Reading a charged, uneven surface with a nanobody

Some protein surfaces offer a binder one broad greasy patch to sit on. This one doesn't. Acidic and basic side chains crowd together here, with small hydrophobic spots and exposed backbone between them. A binder has to fill the greasy spots, satisfy the polar groups, and avoid setting like charges against each other.

The target is the DMP19 C-terminal domain-containing protein, a bacterial DNA mimic protein, and the binder is a nanobody. Everything below, structures and outcomes alike, is computed by a model that judges the interface; nothing has been measured in a lab.

Target sequence: MNPGDVVDLVMELESEVNNGGLHQFFYNSSGDSTSDTINALESIGATVFADILRRAASKFPGNMPPRDTMQRRALMQEKLPRADVFRDLDKEFLAYPEDLSGLIAAYKRQFPNVAFRAREEI
Starting nanobody: QVQLQESGGGLVQAGGSLRLSCAASGTTFSSNNYGWYRQAPGKEREFVATITYNGTTYYADSVKGRFTISRDNAKNTVYLQMNSLKPEDTAVYYCAVVVISGGVTRYWGQGTQVTVSS

The predicted pose of the binder on its target:
Amino acid sequence: MNPGDVVDLVMELESEVNNGGLHQFFYNSSGDSTSDTINALESIGATVFADILRRAASKFPGNMPPRDTMQRRALMQEKLPRADVFRDLDKEFLAYPEDLSGLIAAYKRQFPNVAFRAREEI
Amino acid sequence: QVQLQESGGGLVQAGGSLRLSCAASGTTFSSNNYGWYRQAPGKEREFVATITYNGTTYYADSVKGRFTISRDNAKNTVYLQMNSLKPEDTAVYYCAVVVISGGVTRYWGQGTQVTVSS
Repeated sequence: MNPGDVVDLVMELESEVNNGGLHQFFYNSSGDSTSDTINALESIGATVFADILRRAASKFPGNMPPRDTMQRRALMQEKLPRADVFRDLDKEFLAYPEDLSGLIAAYKRQFPNVAFRAREEI
Repeated sequence: QVQLQESGGGLVQAGGSLRLSCAASGTTFSSNNYGWYRQAPGKEREFVATITYNGTTYYADSVKGRFTISRDNAKNTVYLQMNSLKPEDTAVYYCAVVVISGGVTRYWGQGTQVTVSS
């Protein structure tokens, strides 16, 4: 996974969770890339955030949400119909247990030749 | 309804200390996470510290060992004790709360200025 994709995935996760929690992250197309997003968090050293997302993913059958958006939405409507299923994990995420913006910045500095997208572009 | 009021900012010499307070109302204080953020002129707002509803704390690397976040549930107040202040700590400091009640809503205080002279 290239460094641009790593940063884009982490920033999309952060945006979705700050806007509508983990339920919104999984419900929207961002959830298609849940496994890649966990790996992206690990790549920047955001291991606590990666653990939070991994524990959220474990609420799905098979311990991972389906990659297909429509299949995942149908599964959420049946098995995870209420956003409050993620309430405690949302609280953990939104407590910002790691300096996420600092980890993103440090990661970007390792790749000076990459044109990273701004948060406004995500 | 939800209101956050910061106080305790001011001018201080490098190496000095300040204690910021954030009085919260319009929400169940003990149920929420609270955080401090800061914004220097021409820069993005950055995370400083957070304290969870059950008392766990987290800090930005730039302030670890110098700043301490705490809460007093009886006073509905969050504190930031800032020691060994540096000129680069100069910023407007904001208190924030995230209320999770079916959706996610973040509320901010008006901010308090901290200026650290060299």

Binder numbers simply count along the chain, not by an antibody scheme. In the starting model, CDR1 and CDR2 lie along the target's K91 to P97 stretch, with N33 hydrogen-bonding to the backbone of K91 and Y58 against A95 and P97. In CDR3, V98 and V104 cover L94, I100 rests on D90 and K91, and R106 hydrogen-bonds to N18. Each variant below changes the running best, which at first is this starting design.

The first variant is Y to V at position 58, in CDR2. Of the two, the better predicted binder of the target is the running best, by a plain margin. Y58 lies against the target's A95 and P97, while the model finds no reliable placement for V58. Valine is much smaller and has no ring, so it probably covers too little of this surface. The starting design stays.

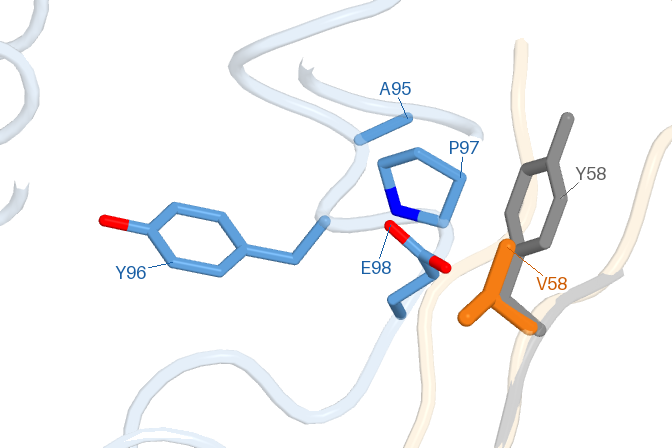
Y58V near the target's A95, Y96, P97 and E98, with the old side chain in gray, the new one in orange and the target's residues in blue. Each close-up shows one of several predicted models, with close polar atoms joined by dashes; only those that persist from model to model count as bonds in the text.

The next variant pairs Y to M at position 58 with G to Y at position 102, in CDR3. Basically, the pair pushes predicted binding upward, and by a lot. The whole pose shifts. M58 now packs on Y96, and Y102 lies against D84 and pairs with it backbone to backbone, where G102 only brushed A83. N33 moves its hydrogen bond from the backbone of K91 to that of L94, and Y53 gains one to the backbone of K91. The new side chains probably help the binder settle into this pose, but the pair can't show which matters more. Both are carried forward.

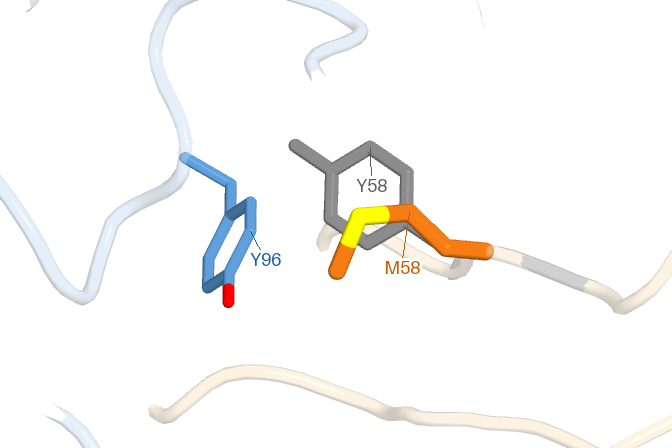
Y58M beside the target's Y96, with the old binder laid onto the new pose.

Now V to N at position 104, in CDR3. In this binder, V104N strongly reduces predicted binding. V104 nestles among the target's G20, G21, D90 and L94, and N104 has no dependable pose there. Asparagine is similar in size but polar, so the likely problem is a polar group placed where a greasy one was filling space. V104 stays.

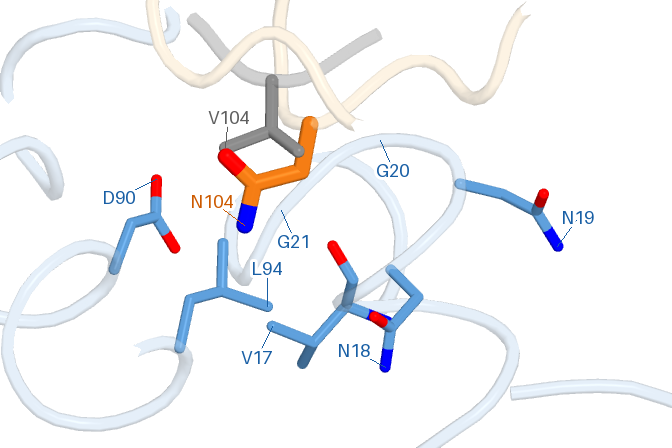
V104N near the target's V17, N18, N19, G20, G21, D90 and L94, with the variant laid onto the earlier pose.

Near the end of CDR3, this variant makes R to Q at position 106. With R106Q, the modelled association of this binder with the target seems to deteriorate badly. R106 does several jobs at once: it packs on and hydrogen-bonds to N19, forms a salt bridge with E121, and hydrogen-bonds to the backbone of I122. Q106 can't be placed with confidence. Glutamine is shorter and uncharged, so it can't replace the salt bridge, which may be part of the loss. R106 stays.

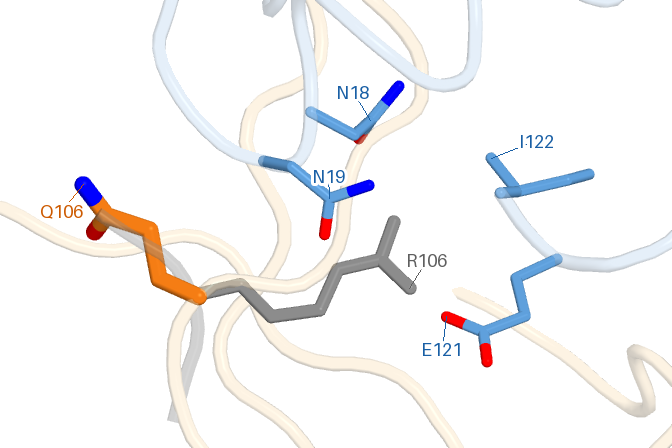
R106Q near the target's N18, N19, E121 and I122, with the variant laid onto the earlier pose.

Back in CDR2, the substitution is T to R at position 50. Of the two, the better predicted binder is the variant, by a plain margin. T50 has no steady contact in the running best. R50 forms a salt bridge with E14 and both packs on and hydrogen-bonds to Y96, though it also sits near the like-charged R119. The gain plausibly comes from a long, positive side chain finding an acidic partner. R50 joins the running best.

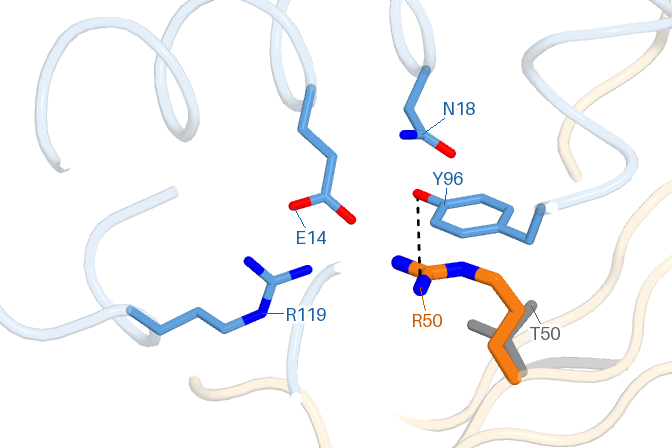
T50R near the target's E14, N18, Y96 and R119.

Two CDR3 positions change together next: Y to N at 102 and V to S at 104. Basically, this pair pushes predicted binding downward, far downward. Y102 only grazes A83 and D84, whereas V104 packs on N18, G20, G21, D90 and L94. Neither replacement gets a trustworthy pose. Losing the greasy side chain at 104 is the likelier cause, given what V104N did, but the pair doesn't prove it. Both original residues stay.

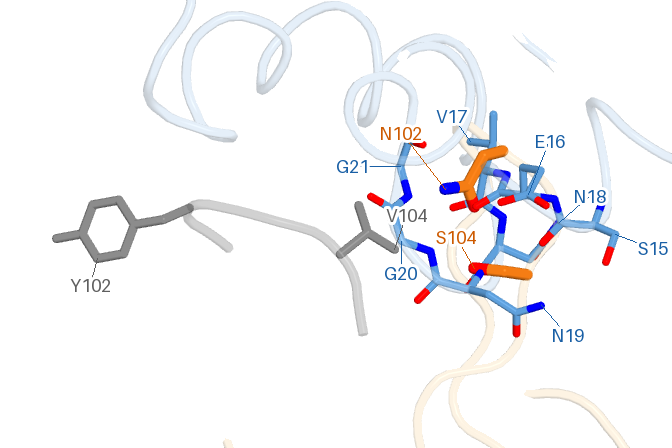
V104S and Y102N, with the target's S15, E16, V17, N18, N19, G20 and G21 drawn and the variant laid onto the earlier pose.

Position 50 returns, this time as R to Y. In this binder, R50Y does not noticeably alter predicted binding. The salt bridge with E14 goes, but Y50 hydrogen-bonds to N18 and packs on Y96 and I122. An aromatic ring with a hydroxyl can apparently make up for the lost charge by using different neighbors. With no gain to bank, R50 is kept.

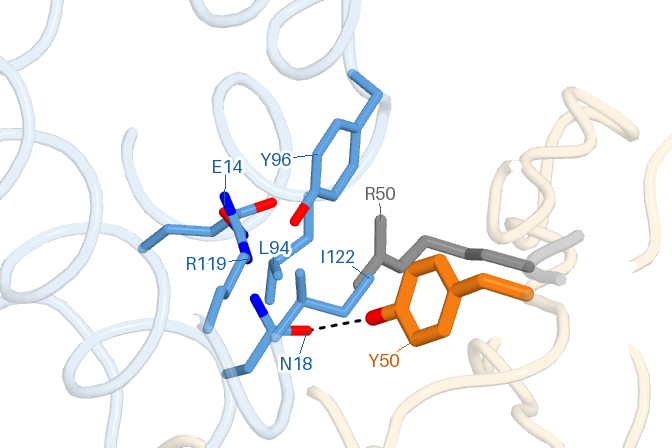
R50Y near the target's E14, N18, L94, Y96, R119 and I122.

In CDR1, the substitution is N to I at position 33. With N33I, the predicted association seems to deteriorate sharply. N33 hydrogen-bonds through its side chain to the backbone of L94; I33 packs on L94 instead. Y37 and F47 pick up contacts with I122, but R50 loses its salt bridge with E14. Isoleucine's side chain can't hydrogen-bond, so the backbone of L94 probably loses a partner that greasy contact doesn't replace. N33 stays.

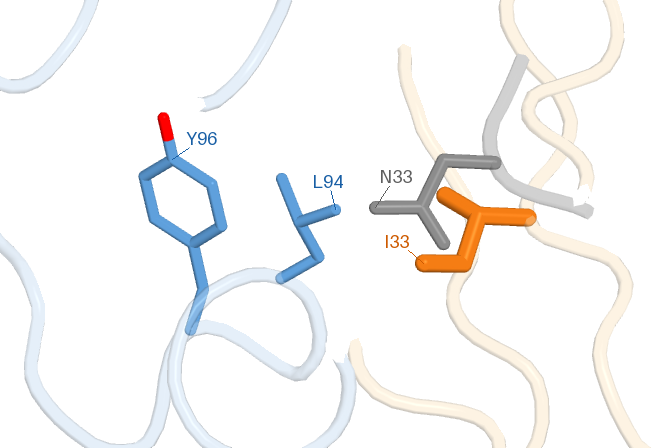
N33I near the target's L94 and Y96.

Position 102 is tested alone here, as Y to H. Of the two, the better predicted binder is neither; they come out about level. Y102 only skims A83 and D84, and H102 does much the same, reaching R87 as well. Histidine keeps an aromatic ring, and with contact this light the exact ring probably matters little. Y102 remains.

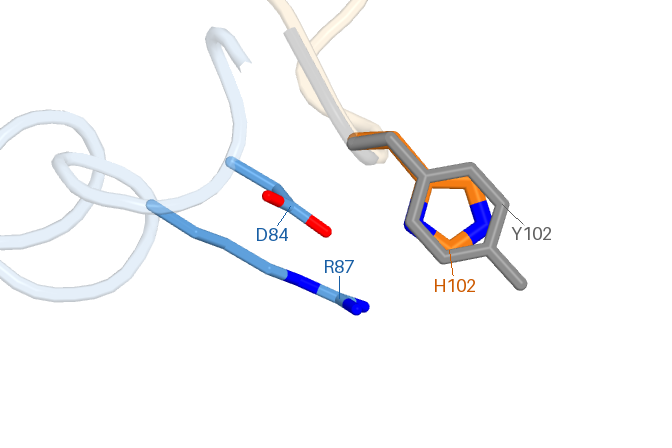
Y102H near the target's D84 and R87.

Another CDR2 pair follows: R to T at position 50 and Y to D at position 53. Basically, the pair pushes predicted binding sharply downward. R50 gives up its salt bridge with E14 and its contacts with Y96. Y53 had packed on K91 and A95 and hydrogen-bonded to the backbone of K91. Neither new residue has a reliable pose. Both are smaller than what they replace, which probably leaves the surface poorly covered, though the pair can't divide the blame. The running best is unchanged.

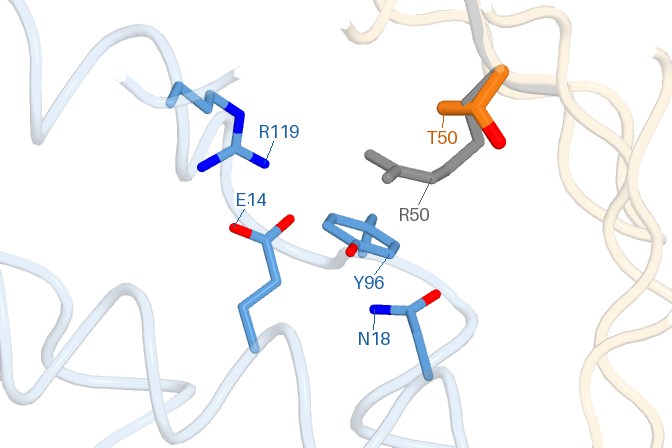
R50T near the target's E14, N18, Y96 and R119, with the variant laid onto the earlier pose.

At position 58, M now becomes W. In this binder, M58W plainly boosts predicted binding. M58 packs on Y96 and D99. W58 keeps both contacts, adds E98, and hydrogen-bonds to the backbone of Y96. A large aromatic side chain that can also hydrogen-bond seems well suited to this loop, which mixes a ring, acidic groups and open backbone. W58 is carried forward.

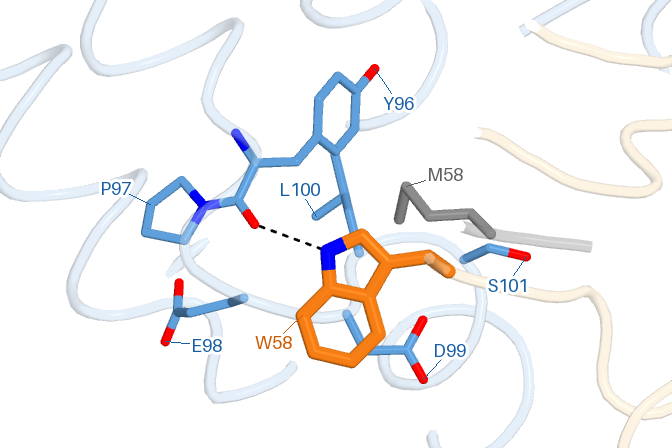
M58W near the target's Y96, P97, E98, D99, L100 and S101.

With W58 in place, R to T at position 50 is tried alone. With R50T, the modelled association seems to deteriorate, by a plain margin. R50's salt bridge with E14 and its contacts with Y96 vanish, and T50 touches nothing steadily. Framework residues E44 and F47 also lose contacts, with A118, R119 and S101. Threonine is probably too short, and has no charge to offer E14. R50 stays.

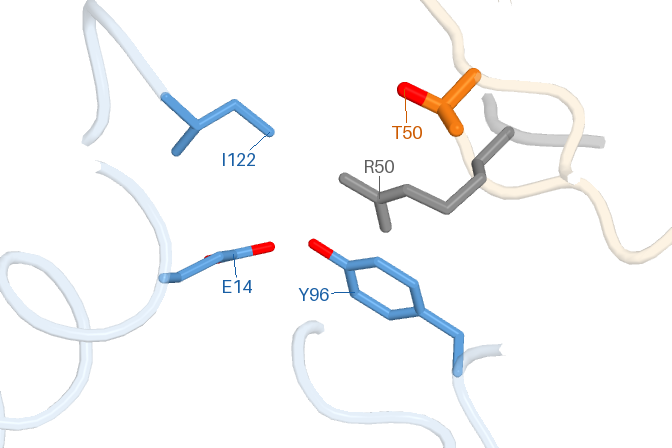
R50T near the target's E14, Y96 and I122.

Position 106 is revisited as R to H. Of the two, the better predicted binder is the running best, by a wide margin. R106 packs on N18, N19 and I122, with hydrogen bonds to N19 and to the backbone of I122. H106 has no pose worth trusting. Histidine can hydrogen-bond but is shorter than arginine, so it may not serve all these neighbors at once. R106 stays.

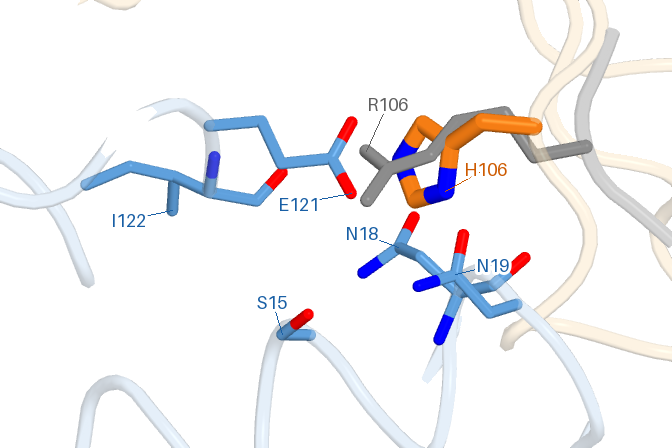
R106H near the target's S15, N18, N19, E121 and I122, with the variant laid onto the earlier pose.

In CDR2 again, Y becomes R at position 53. Basically, Y53R pushes predicted binding nowhere. That is surprising, because Y53 packs on K91 and A95 and hydrogen-bonds to the backbone of K91, while R53 loses all of that and sits near K91 with the same charge. Y37 gains a contact with E121, but the contacts don't really explain the tie. Y53 is kept.

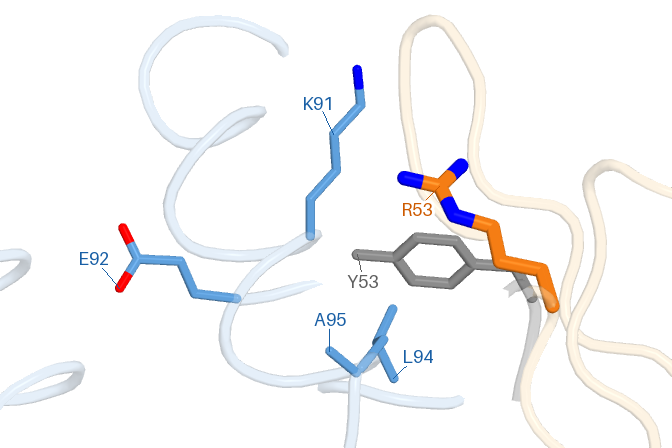
Y53R near the target's K91, E92, L94 and A95.

Next door, the substitution is N to V at position 54. In this binder, N54V does not appreciably alter predicted binding. N54 just grazes A95, and V54 packs on it properly. Small shifts follow elsewhere, including a new hydrogen bond from Y102 to R82. One more greasy contact at the edge is probably worth little here. N54 remains.

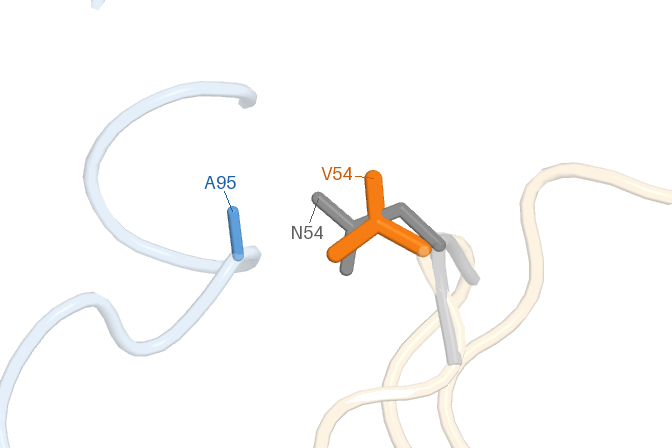
N54V near the target's A95.

Further along, Y becomes E at position 59. With Y59E, the predicted association seems to hold, about level with the running best. Y59 only brushes D99, and E59 makes no steady contact. Since the original side chain did so little, its loss probably costs little. Y59 stays.

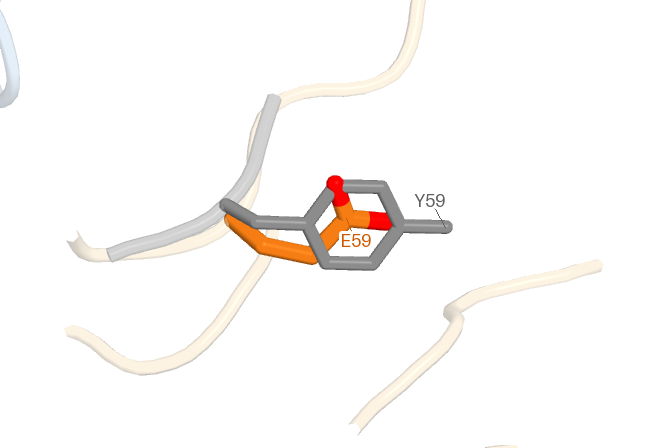
Y59E, with no target residue close enough to be drawn.

Position 106 takes one more substitution, R to W. Of the two, the better predicted binder is the running best, again by a wide margin. W106 still packs on N18, but the contacts with N19 and I122 are gone, hydrogen bonds included. Tryptophan has bulk but no positive charge, and bulk alone seems a poor substitute in this polar corner. R106 stays.

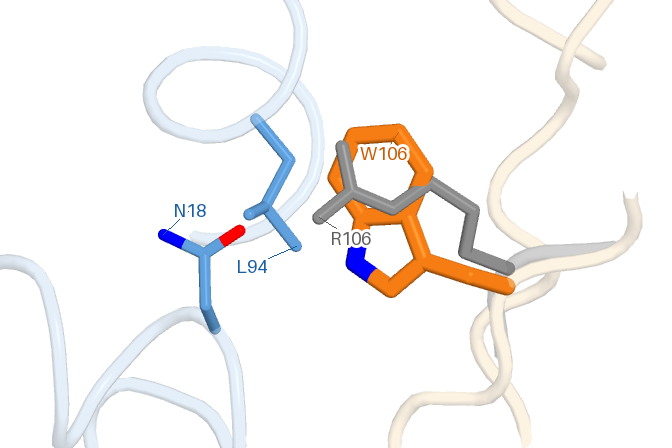
R106W near the target's N18 and L94, with the old binder laid onto the new pose.

At the start of CDR3's contact region, V becomes L at position 98. Basically, V98L pushes predicted binding far downward. Both side chains pack on N18 and L94, so the direct contacts don't account for the size of the drop. E44 and F47 do lose their contacts with the target, and leucine's extra bulk may disturb the fit. V98 stays.

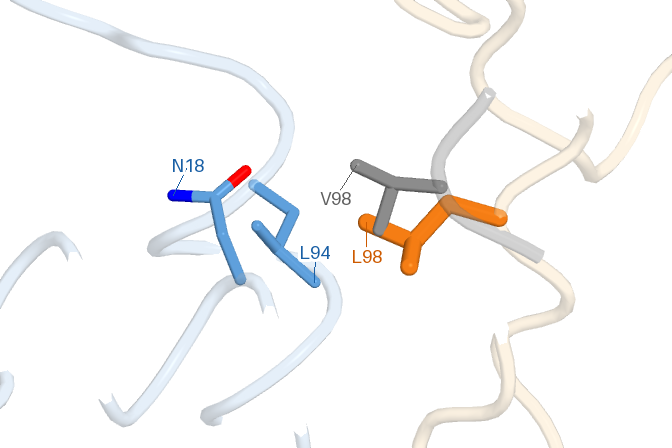
V98L near the target's N18 and L94.

The best design overall is therefore the one carrying R50, W58 and Y102, predicted to be far better than the start.

Final design: QVQLQESGGGLVQAGGSLRLSCAASGTTFSSNNYGWYRQAPGKEREFVARITYNGTTWYADSVKGRFTISRDNAKNTVYLQMNSLKPEDTAVYYCAVVVISYGVTRYWGQGTQVTVSS

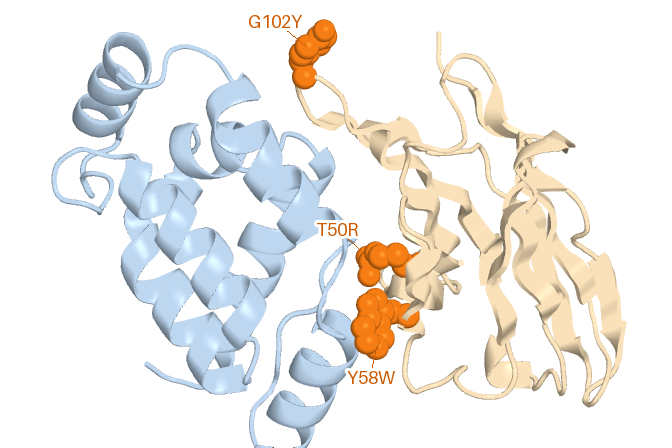
The whole final complex, with the target in pale blue, the binder in pale orange and the side chains that differ from the start as orange spheres.

What does this target want from a binder? The predictions favor arginine at 106, where it meets N18, N19 and I122; glutamine, histidine and tryptophan all fall far short. They favor compact, greasy valines at 98 and 104, against N18 and L94. Even leucine fails at 98, and at 104 asparagine fails alone and serine fails alongside a second change. At 33, asparagine is favored for its hydrogen bond to the backbone of L94, and greasy isoleucine is not.

In CDR2, position 50 needs reach: arginine, paired with E14, and tyrosine come out level, while threonine is too small. Position 58 favors a large side chain against Y96, E98 and D99, with tryptophan ahead of methionine and valine a poor choice. Methionine's own merit is less certain, since it arrived together with Y102. At 102, tyrosine and histidine are equally acceptable.

Positions 54 and 59 look forgiving. So does 53, at least toward arginine; aspartate there was tried only beside the loss of R50, so its own cost is unknown. The predictions favor spending changes at such edges with care, and above all not trading away the valines, N33 or R106 for side chains of the wrong size or polarity.